User: How does this 94-residue minibinder sit on its target, a DUF6036 domain-containing protein from Micrococcaceae?

Target: MSRELTLEEIRGLLRELIRRVESDGLAITIRLVGGAAIALSGHSRRVTRDVDASYSATDTVEQIIAAIADERGLPTNWLNSSAAAFIPSGATWNEINLGDGRHAFVASLDTLLAMKLSSARQRDMEDISFLVAALGIEDPNEAVRIAEELYGDDDVAYSPVSREDAPIVALEAIEQAHQDES

Starting binder: STKKEKAYQEALEFVAEVTKGLNPRTQQAILDRAKELIEKQKKRLENQGDTSEELSEKQKRKLKAQLAKNIAKFLEATELPGAEEILEEAKKYQ

Co-folded model of the target and the binder:
């Protein structure tokens, strides 16, 4: 059973990955999405068991990720690229400091909201509620418009099912965010 | 139905074959997401009241085209080669 990672553990692991890639004479850019990105964007109670990101998924990088997992007793998917295909073409990023002169990027709040609406899973409701509150969204149609603008009309990652569900999911998330403010 | 499940399994086999030269961790990531896309399609058909025992040939081609486009997007996002070849192959399914 995988354990939850703290924000400081995430920063340290990403810093170590970058250090090892650089020692091989390579460079890597890590763009965080998913639960870790939400936690780093101010959702301090958000815990995660893995880190979703886009990065150069070459054999060298994947071997280093696996080596860190083995050395630290982490699941092999502690860092994984599976969400990369669901990043909207219009995504925007904020730089974060990992320490020791190393940096990564975290998806903007509106990018994270769009991605959560495209996945539209039951367990995502807490994350969506945080995101609509952080963005100050009171109208579910505003949330839907953000997702549509970031993905555009033809992105396979934002499926017809998710587009149909998005207004209802957004409304529920907004209602939950108001309850949490009480 | 069993015939629909066979078609979905064949779609996953297509994804596995197209990605077999990738790092095993990368291939598994792609397969996991393909399964999610397939589950969404299953729900779409159920919500539309589809009681057919099997997918039509058009539905099978559309599914493979969607999966190929998703693989190509993944390869571009992770700076791996092959996206253009997969998109060209996907045209056979449209």
């Amino acid at each position: 059973m995988s354990r939850e990672l703290t924000l400081e553990e995430i920063r340290g692991l990403l810093r170590e990955l970058i250090r090892r890639v650089e020692s091989d004479g390579l460079a890597i850019t890590i763009r965080l999405v998913g639960g870790a990105a939400i936690a780093l964007s101010g959702h301090s109670r958000r815990v995660t068991r893995d880190v979703d990101a886009s990065y150069s998924a070459t054999d060298t990088v994947e071997q280093i990720i696996a080596a860190i997992a083995d050395e630290r007793g982490l699941p092999t998917n502690w860092l994984n690229s599976s969400a990369a295909a669901f990043i909207p073409s219009g995504a925007t990023w904020n730089e974060i400091n990992l320490g020791d002169g190393r940096h990564a990027f975290v998806a903007s709040l509106d990018t994270l909201l769009a991605m959560k609406l495209s996945s539209a899973r039951q367990r995502d409701m807490e994350d969506i509620s945080f995101l609509v509150a952080a963005l100050g969204i009171e109208d579910p149609n505003e949330a839907v418009r953000i997702a549509e603008e970031l993905y555009g009309d033809d992105d396979v990652a934002y499926s017809p099912v998710s587009r149909e569900d998005a207004p209802i999911v957004a409304l529920e998330a907004i209602e939950q965010a108001h309850q949490d403010e009480s | 139905s069993t015939k629909k499940e066979k078609a979905y399994q064949e779609a996953l086999e297509f994804v596995a074959e197209v990605t077999k030269g990738l790092n095993p961790r990368t291939q598994q990531a792609i397969l996991d997401r393909a399964k999610e896309l397939i589950e969404k399609q299953k729900k779409r058909l159920e919500n539309q009241g589809d009681t057919s025992e099997e997918l039509s040939e058009k539905q099978k081609r559309k599914l493979k085209a969607q999966l190929a486009k998703n693989i190509a997007k993944f390869l571009e996002a992770t700076e791996l080669p092959g996206a253009e070849e997969i998109l060209e192959e996907a045209k056979k399914y449209q």

Reply: Mainly through helices 2 and 3. Binder Ala29, Leu37, Phe74 and Ala77 cover the target's Ser81 to Phe86 stretch. On one side, binder Arg25 and Thr26 engage target Glu62; on the other, binder Lys40 and Arg44 reach target Pro160 to Ser162. All structures here are predictions, and the binding outcomes are computed from them, not measured.

User: With the start as our reference, what does Arg44Gln in helix 2 do?

Reply: Predicted binding is stronger, and this mutant becomes the reference. Glutamine rests against target Pro160 and Val161 as arginine does, and a neutral side chain may suit that nonpolar patch better. Binder Leu37 also gains contact with target Val156, while binder Lys73 switches its salt bridge from target Asp155 to Asp154.

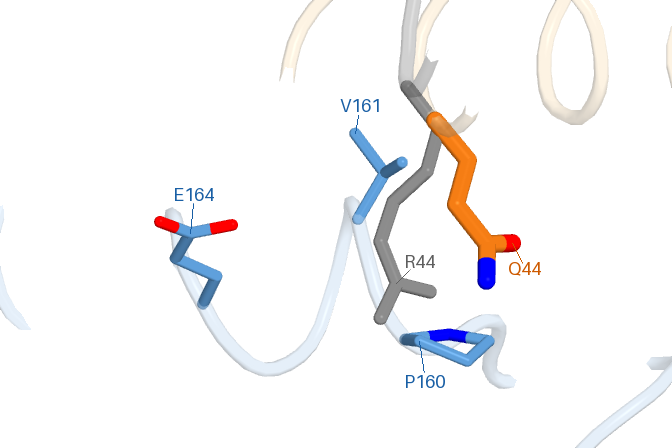
Arg44Gln, with the old side chain gray, the new one orange, and target Pro160, Val161 and Glu164 blue. Here and below, any dashes link polar atoms that lie close in one sampled model; the description keeps to bonds found in a majority of the models.

User: And Glu79Ile, in the loop after helix 3?

Reply: It weakens predicted binding, so Glu79 stays. Isoleucine still touches target Ser56 but cannot keep glutamate's hydrogen bond to it, a plausible cost. Binder Leu37 and Asn70 also lose contact with target Val156.

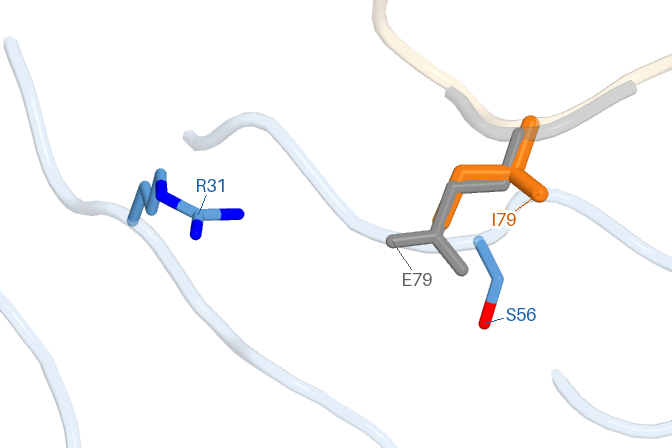
Glu79Ile beside target Arg31 and Ser56.

User: What about Thr78Tyr, at the end of helix 3?

Reply: Predicted binding is far weaker, and the change is dropped. Threonine sits against target Ala57, their backbones hydrogen-bonded. The mutant cannot be placed reliably, so its contacts are unknown; the ring may be too large for such a close approach.

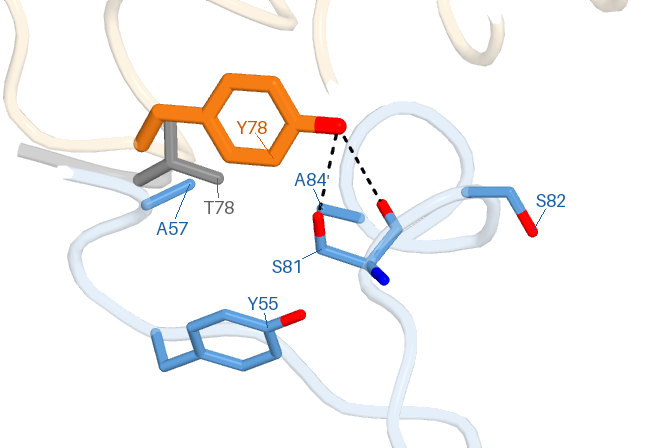
Thr78Tyr with target Tyr55, Ala57, Ser81 and Ala84.

User: How does Glu36Asp in helix 2 fare?

Reply: Predicted binding is about the same, and the reference stands. The shorter aspartate loses glutamate's salt bridge to target Arg121 and finds no lasting partner, suggesting that this bridge contributes little.

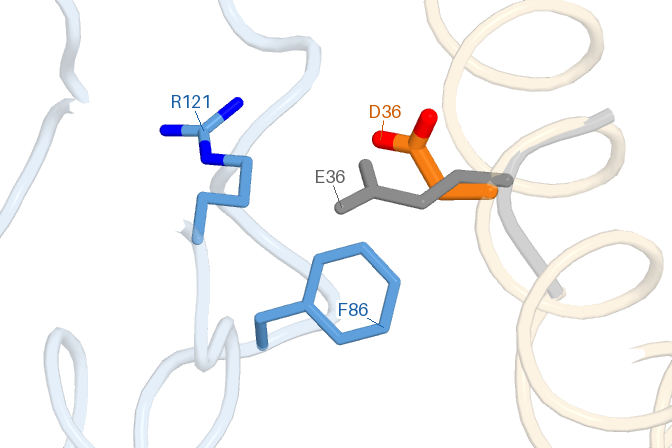
Glu36Asp near target Phe86 and Arg121.

User: Asn23Leu, in the loop before helix 2?

Reply: This mutant is predicted to bind more weakly, so Asn23 remains. Leucine touches target Asp59 and Glu62 but lacks asparagine's hydrogen bond to Asp59. Binder Thr26 also loses its bonds to target Ala57 and Glu62, though new ones form elsewhere. This acidic patch probably prefers a polar neighbor.

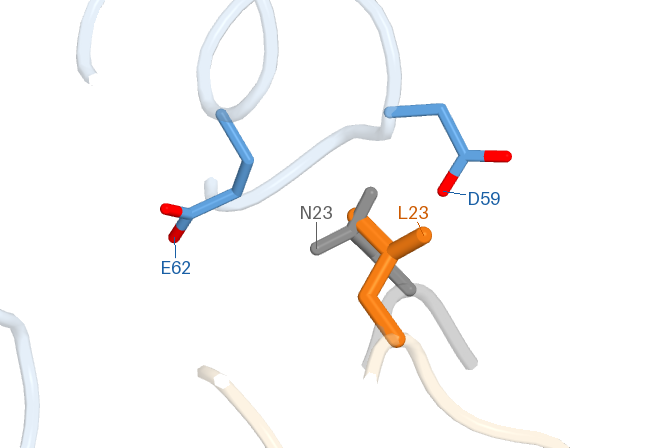
Asn23Leu beside target Asp59 and Glu62.

User: What happens with Phe74Tyr+Glu79Ile?

Reply: The pair leaves predicted binding roughly level, and neither change is kept. In helix 3, tyrosine preserves phenylalanine's packing against target Ser81, Ala84 and Ala85 and adds a hydrogen bond to Ser81. Isoleucine again lacks the bond to target Ser56. Since Glu79Ile alone is unfavorable, tyrosine seems to compensate, perhaps through its hydroxyl.

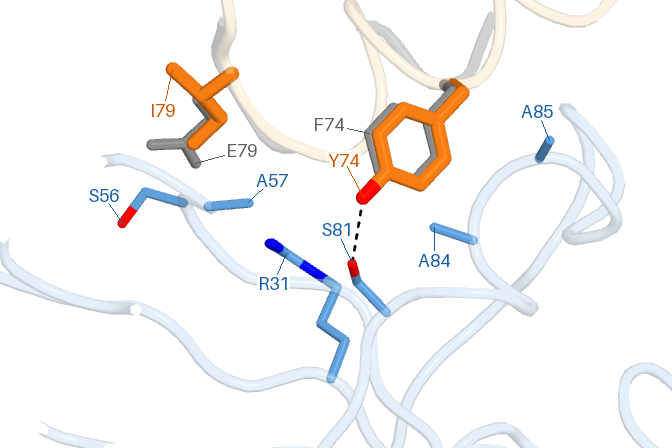
Phe74Tyr+Glu79Ile with target Ser56, Ser81, Ala84 and Ala85.

User: And Lys43Met in helix 2?

Reply: There is no clear shift in predicted binding, so Lys43 stays. Methionine keeps the contact with target Val161 but gives up the salt bridge to target Asp165, which appears dispensable.

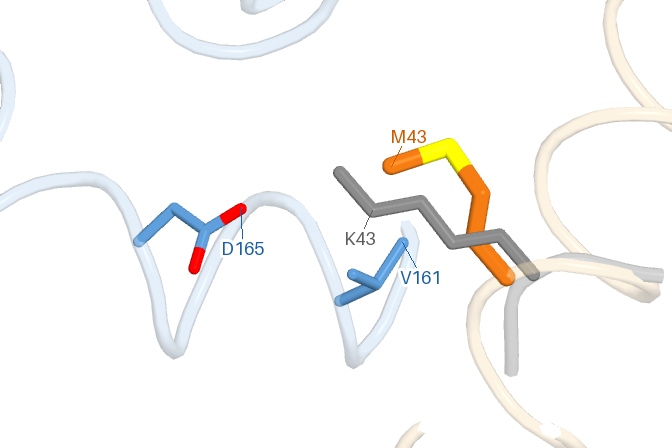
Lys43Met beside target Val161 and Asp165.

User: What does Thr26Arg+Ala29Tyr do, early in helix 2?

Reply: It makes predicted binding much weaker and is set aside. In the reference, binder Thr26 hydrogen-bonds to target Glu62 and the Ala57 backbone, while binder Ala29 lies against target Ser82. No dependable arrangement emerges for the mutant. Crowding by the larger side chains is plausible, but neither can be blamed individually.

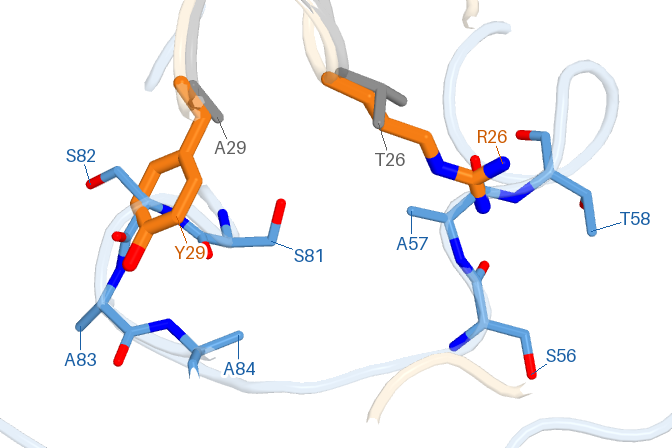
Thr26Arg+Ala29Tyr laid onto the reference's pose, with target Ala57, Thr58, Ser81 and Ser82.

User: How about Asn47Arg, farther along that helix?

Reply: Stronger predicted binding makes this the new reference. Asparagine only grazes target Val161 and Glu164, whereas arginine forms salt bridges with target Glu164 and Asp165. Its length and positive charge likely suit this acidic pair. The bridge from binder Glu36 to target Arg121 disappears.

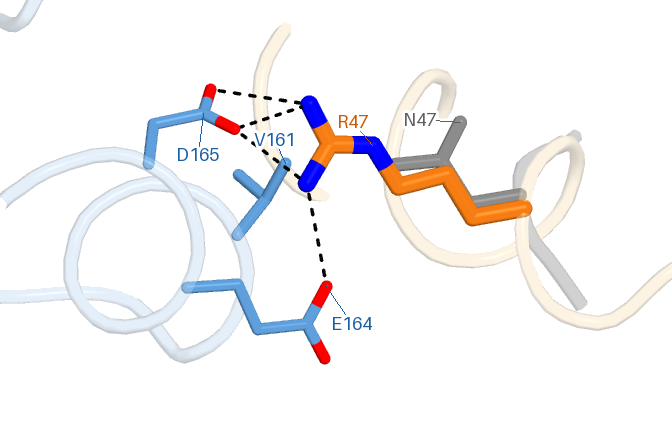
Asn47Arg with target Val161, Glu164 and Asp165.

User: And Arg33Ala+Glu89Leu, in helices 2 and 4?

Reply: Together they strengthen predicted binding, and both enter the reference. Arg33 touches target Ser82, Ala83 and Phe86 and hydrogen-bonds to the Ser82 backbone; alanine keeps only the Phe86 contact. However, binder Ala29, Glu36 and Lys40 gain packing against target Ser81, Phe86 and Ser119, respectively. Removing a bulky positive residue near target Arg121 may let the helix settle. Position 89 has no persistent target contact with either side chain, but the two changes' contributions cannot be separated.

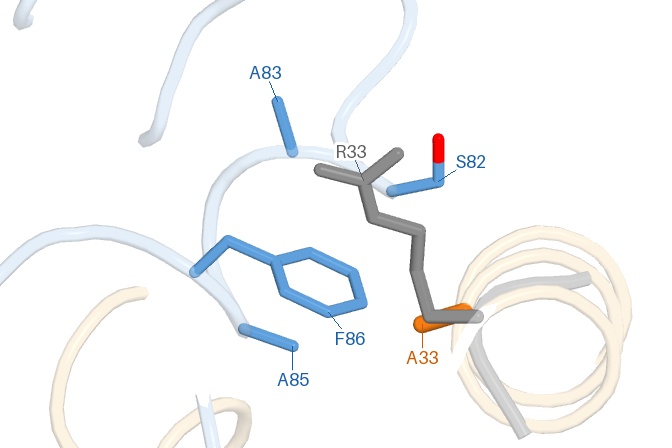
Arg33Ala beside target Ser82, Ala83, Ala85 and Phe86.

User: What comes of Ala33Phe+Lys73Met?

Reply: Predicted binding becomes far weaker, so the reference holds. From helix 3, Lys73 forms a salt bridge with target Asp155 and a hydrogen bond to the target's Ile87 backbone; methionine makes neither and only brushes the surface. Phenylalanine touches target Ala85 as well as Phe86. Lost polar bonds, added bulk at 33, or both could be responsible.

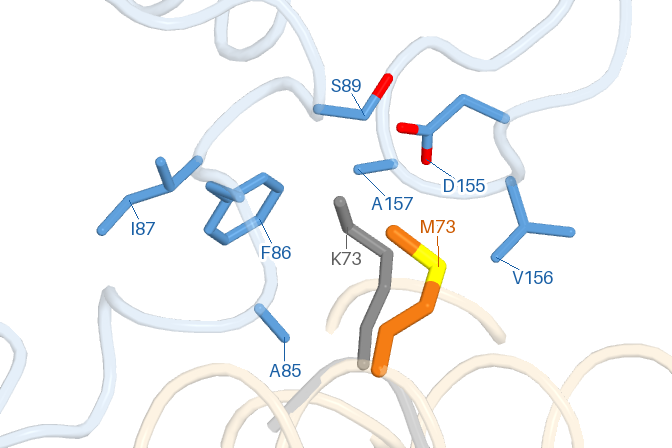
Lys73Met with target Ala85, Ile87, Asp155 and Val156.

User: Lys69Phe, in helix 3?

Reply: Predicted binding hardly moves, and Lys69 is retained. Both side chains lean on target Val156, and the ring finds no additional partner.

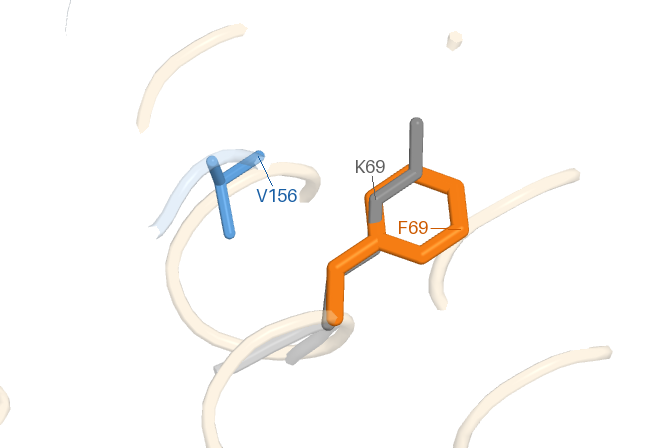
Lys69Phe beside target Val156.

User: What about Leu80Val, in the loop after helix 3?

Reply: The mutant is predicted to bind about as well as the reference, which keeps Leu80. The smaller valine still reaches target Ala57, so leucine's extra length seems unnecessary. Binder Thr78 loses its packing there, while binder Leu37 gains contact with target Val156.

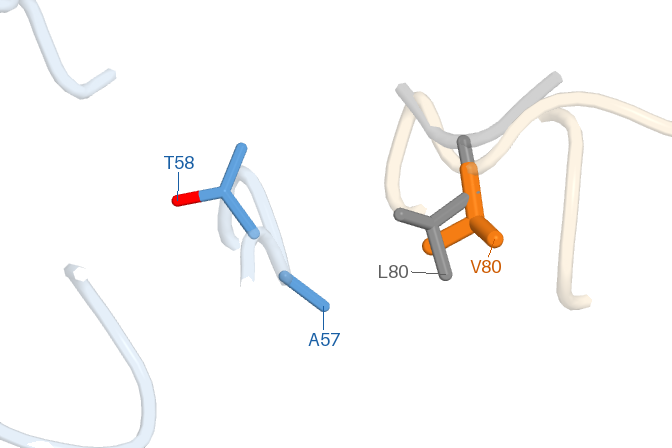
Leu80Val near target Ala57 and Thr58.

User: And Lys69Thr?

Reply: Predicted binding is essentially unchanged, as is the reference. Threonine touches target Val156 just as lysine and phenylalanine do, suggesting that this contact demands no particular size or charge.

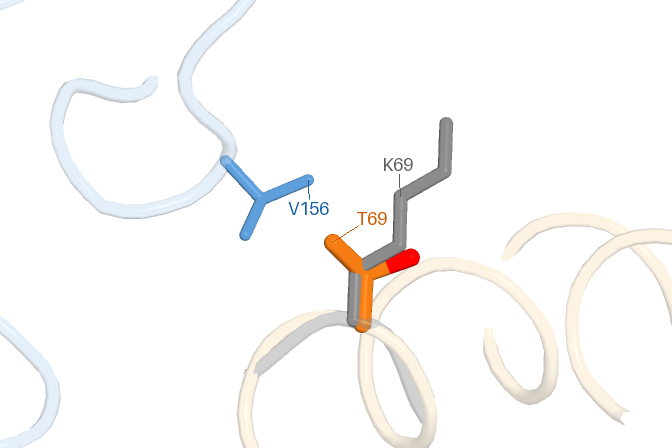
Lys69Thr beside target Val156.

User: How does Lys43His compare?

Reply: It gives similar predicted binding and is not adopted. Like methionine, histidine stays against target Val161 without the bridge to target Asp165. Nearby, binder Lys40 loses some packing and trades its bond to the target's Ser119 backbone for bonds to the Ser118 and Ala157 backbones.

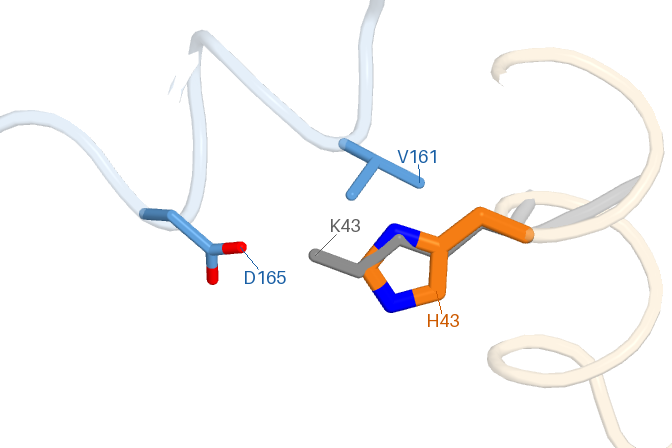
Lys43His beside target Val161 and Asp165.

User: Which design is best overall?

Reply: The one carrying Arg33Ala+Arg44Gln+Asn47Arg+Glu89Leu. Its predicted binding is far stronger than the start's, and its interface is modelled with confidence.

Its sequence: STKKEKAYQEALEFVAEVTKGLNPRTQQAILDAAKELIEKQKKQLERQGDTSEELSEKQKRKLKAQLAKNIAKFLEATELPGAEEILELAKKYQ

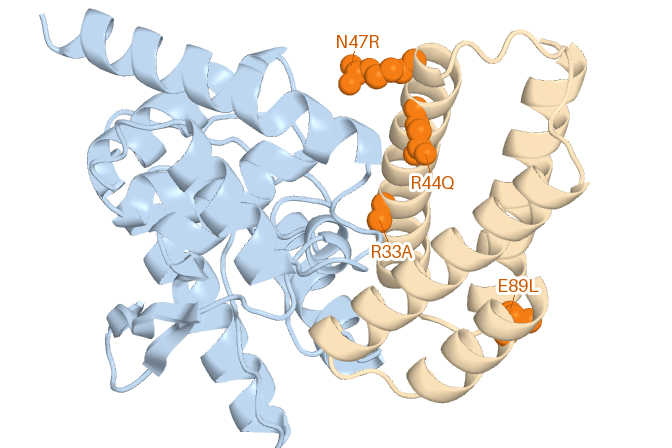
The whole final complex, with the target pale blue, the binder pale orange and side chains that differ from the start as orange spheres.

User: So what does this target want from a binder?

Reply: The predictions favor a close fit over target Ser81 to Phe86, with small binder residues at 29, 33 and 77 and an aromatic ring at 74. Around target Ser56 to Glu62, they favor hydrogen-bonding side chains at binder 23 and 79 and a compact Thr78, alongside Arg25 and Thr26. On the opposite flank, they favor neutral Gln44 by target Pro160 and a long, positive Arg47 facing target Glu164 and Asp165. Binder Lys73 looks worth keeping for target Asp155, although the evidence for it, as for 26, 29 and 33, comes from paired changes.

Binder positions 36, 43, 69 and 80 tolerate the substitutions tried. The predictions argue against large side chains at 78 or at 26 and 29 together, against pairing bulk at 33 with the loss of Lys73, and against replacing Asn23 or Glu79 with purely hydrophobic residues.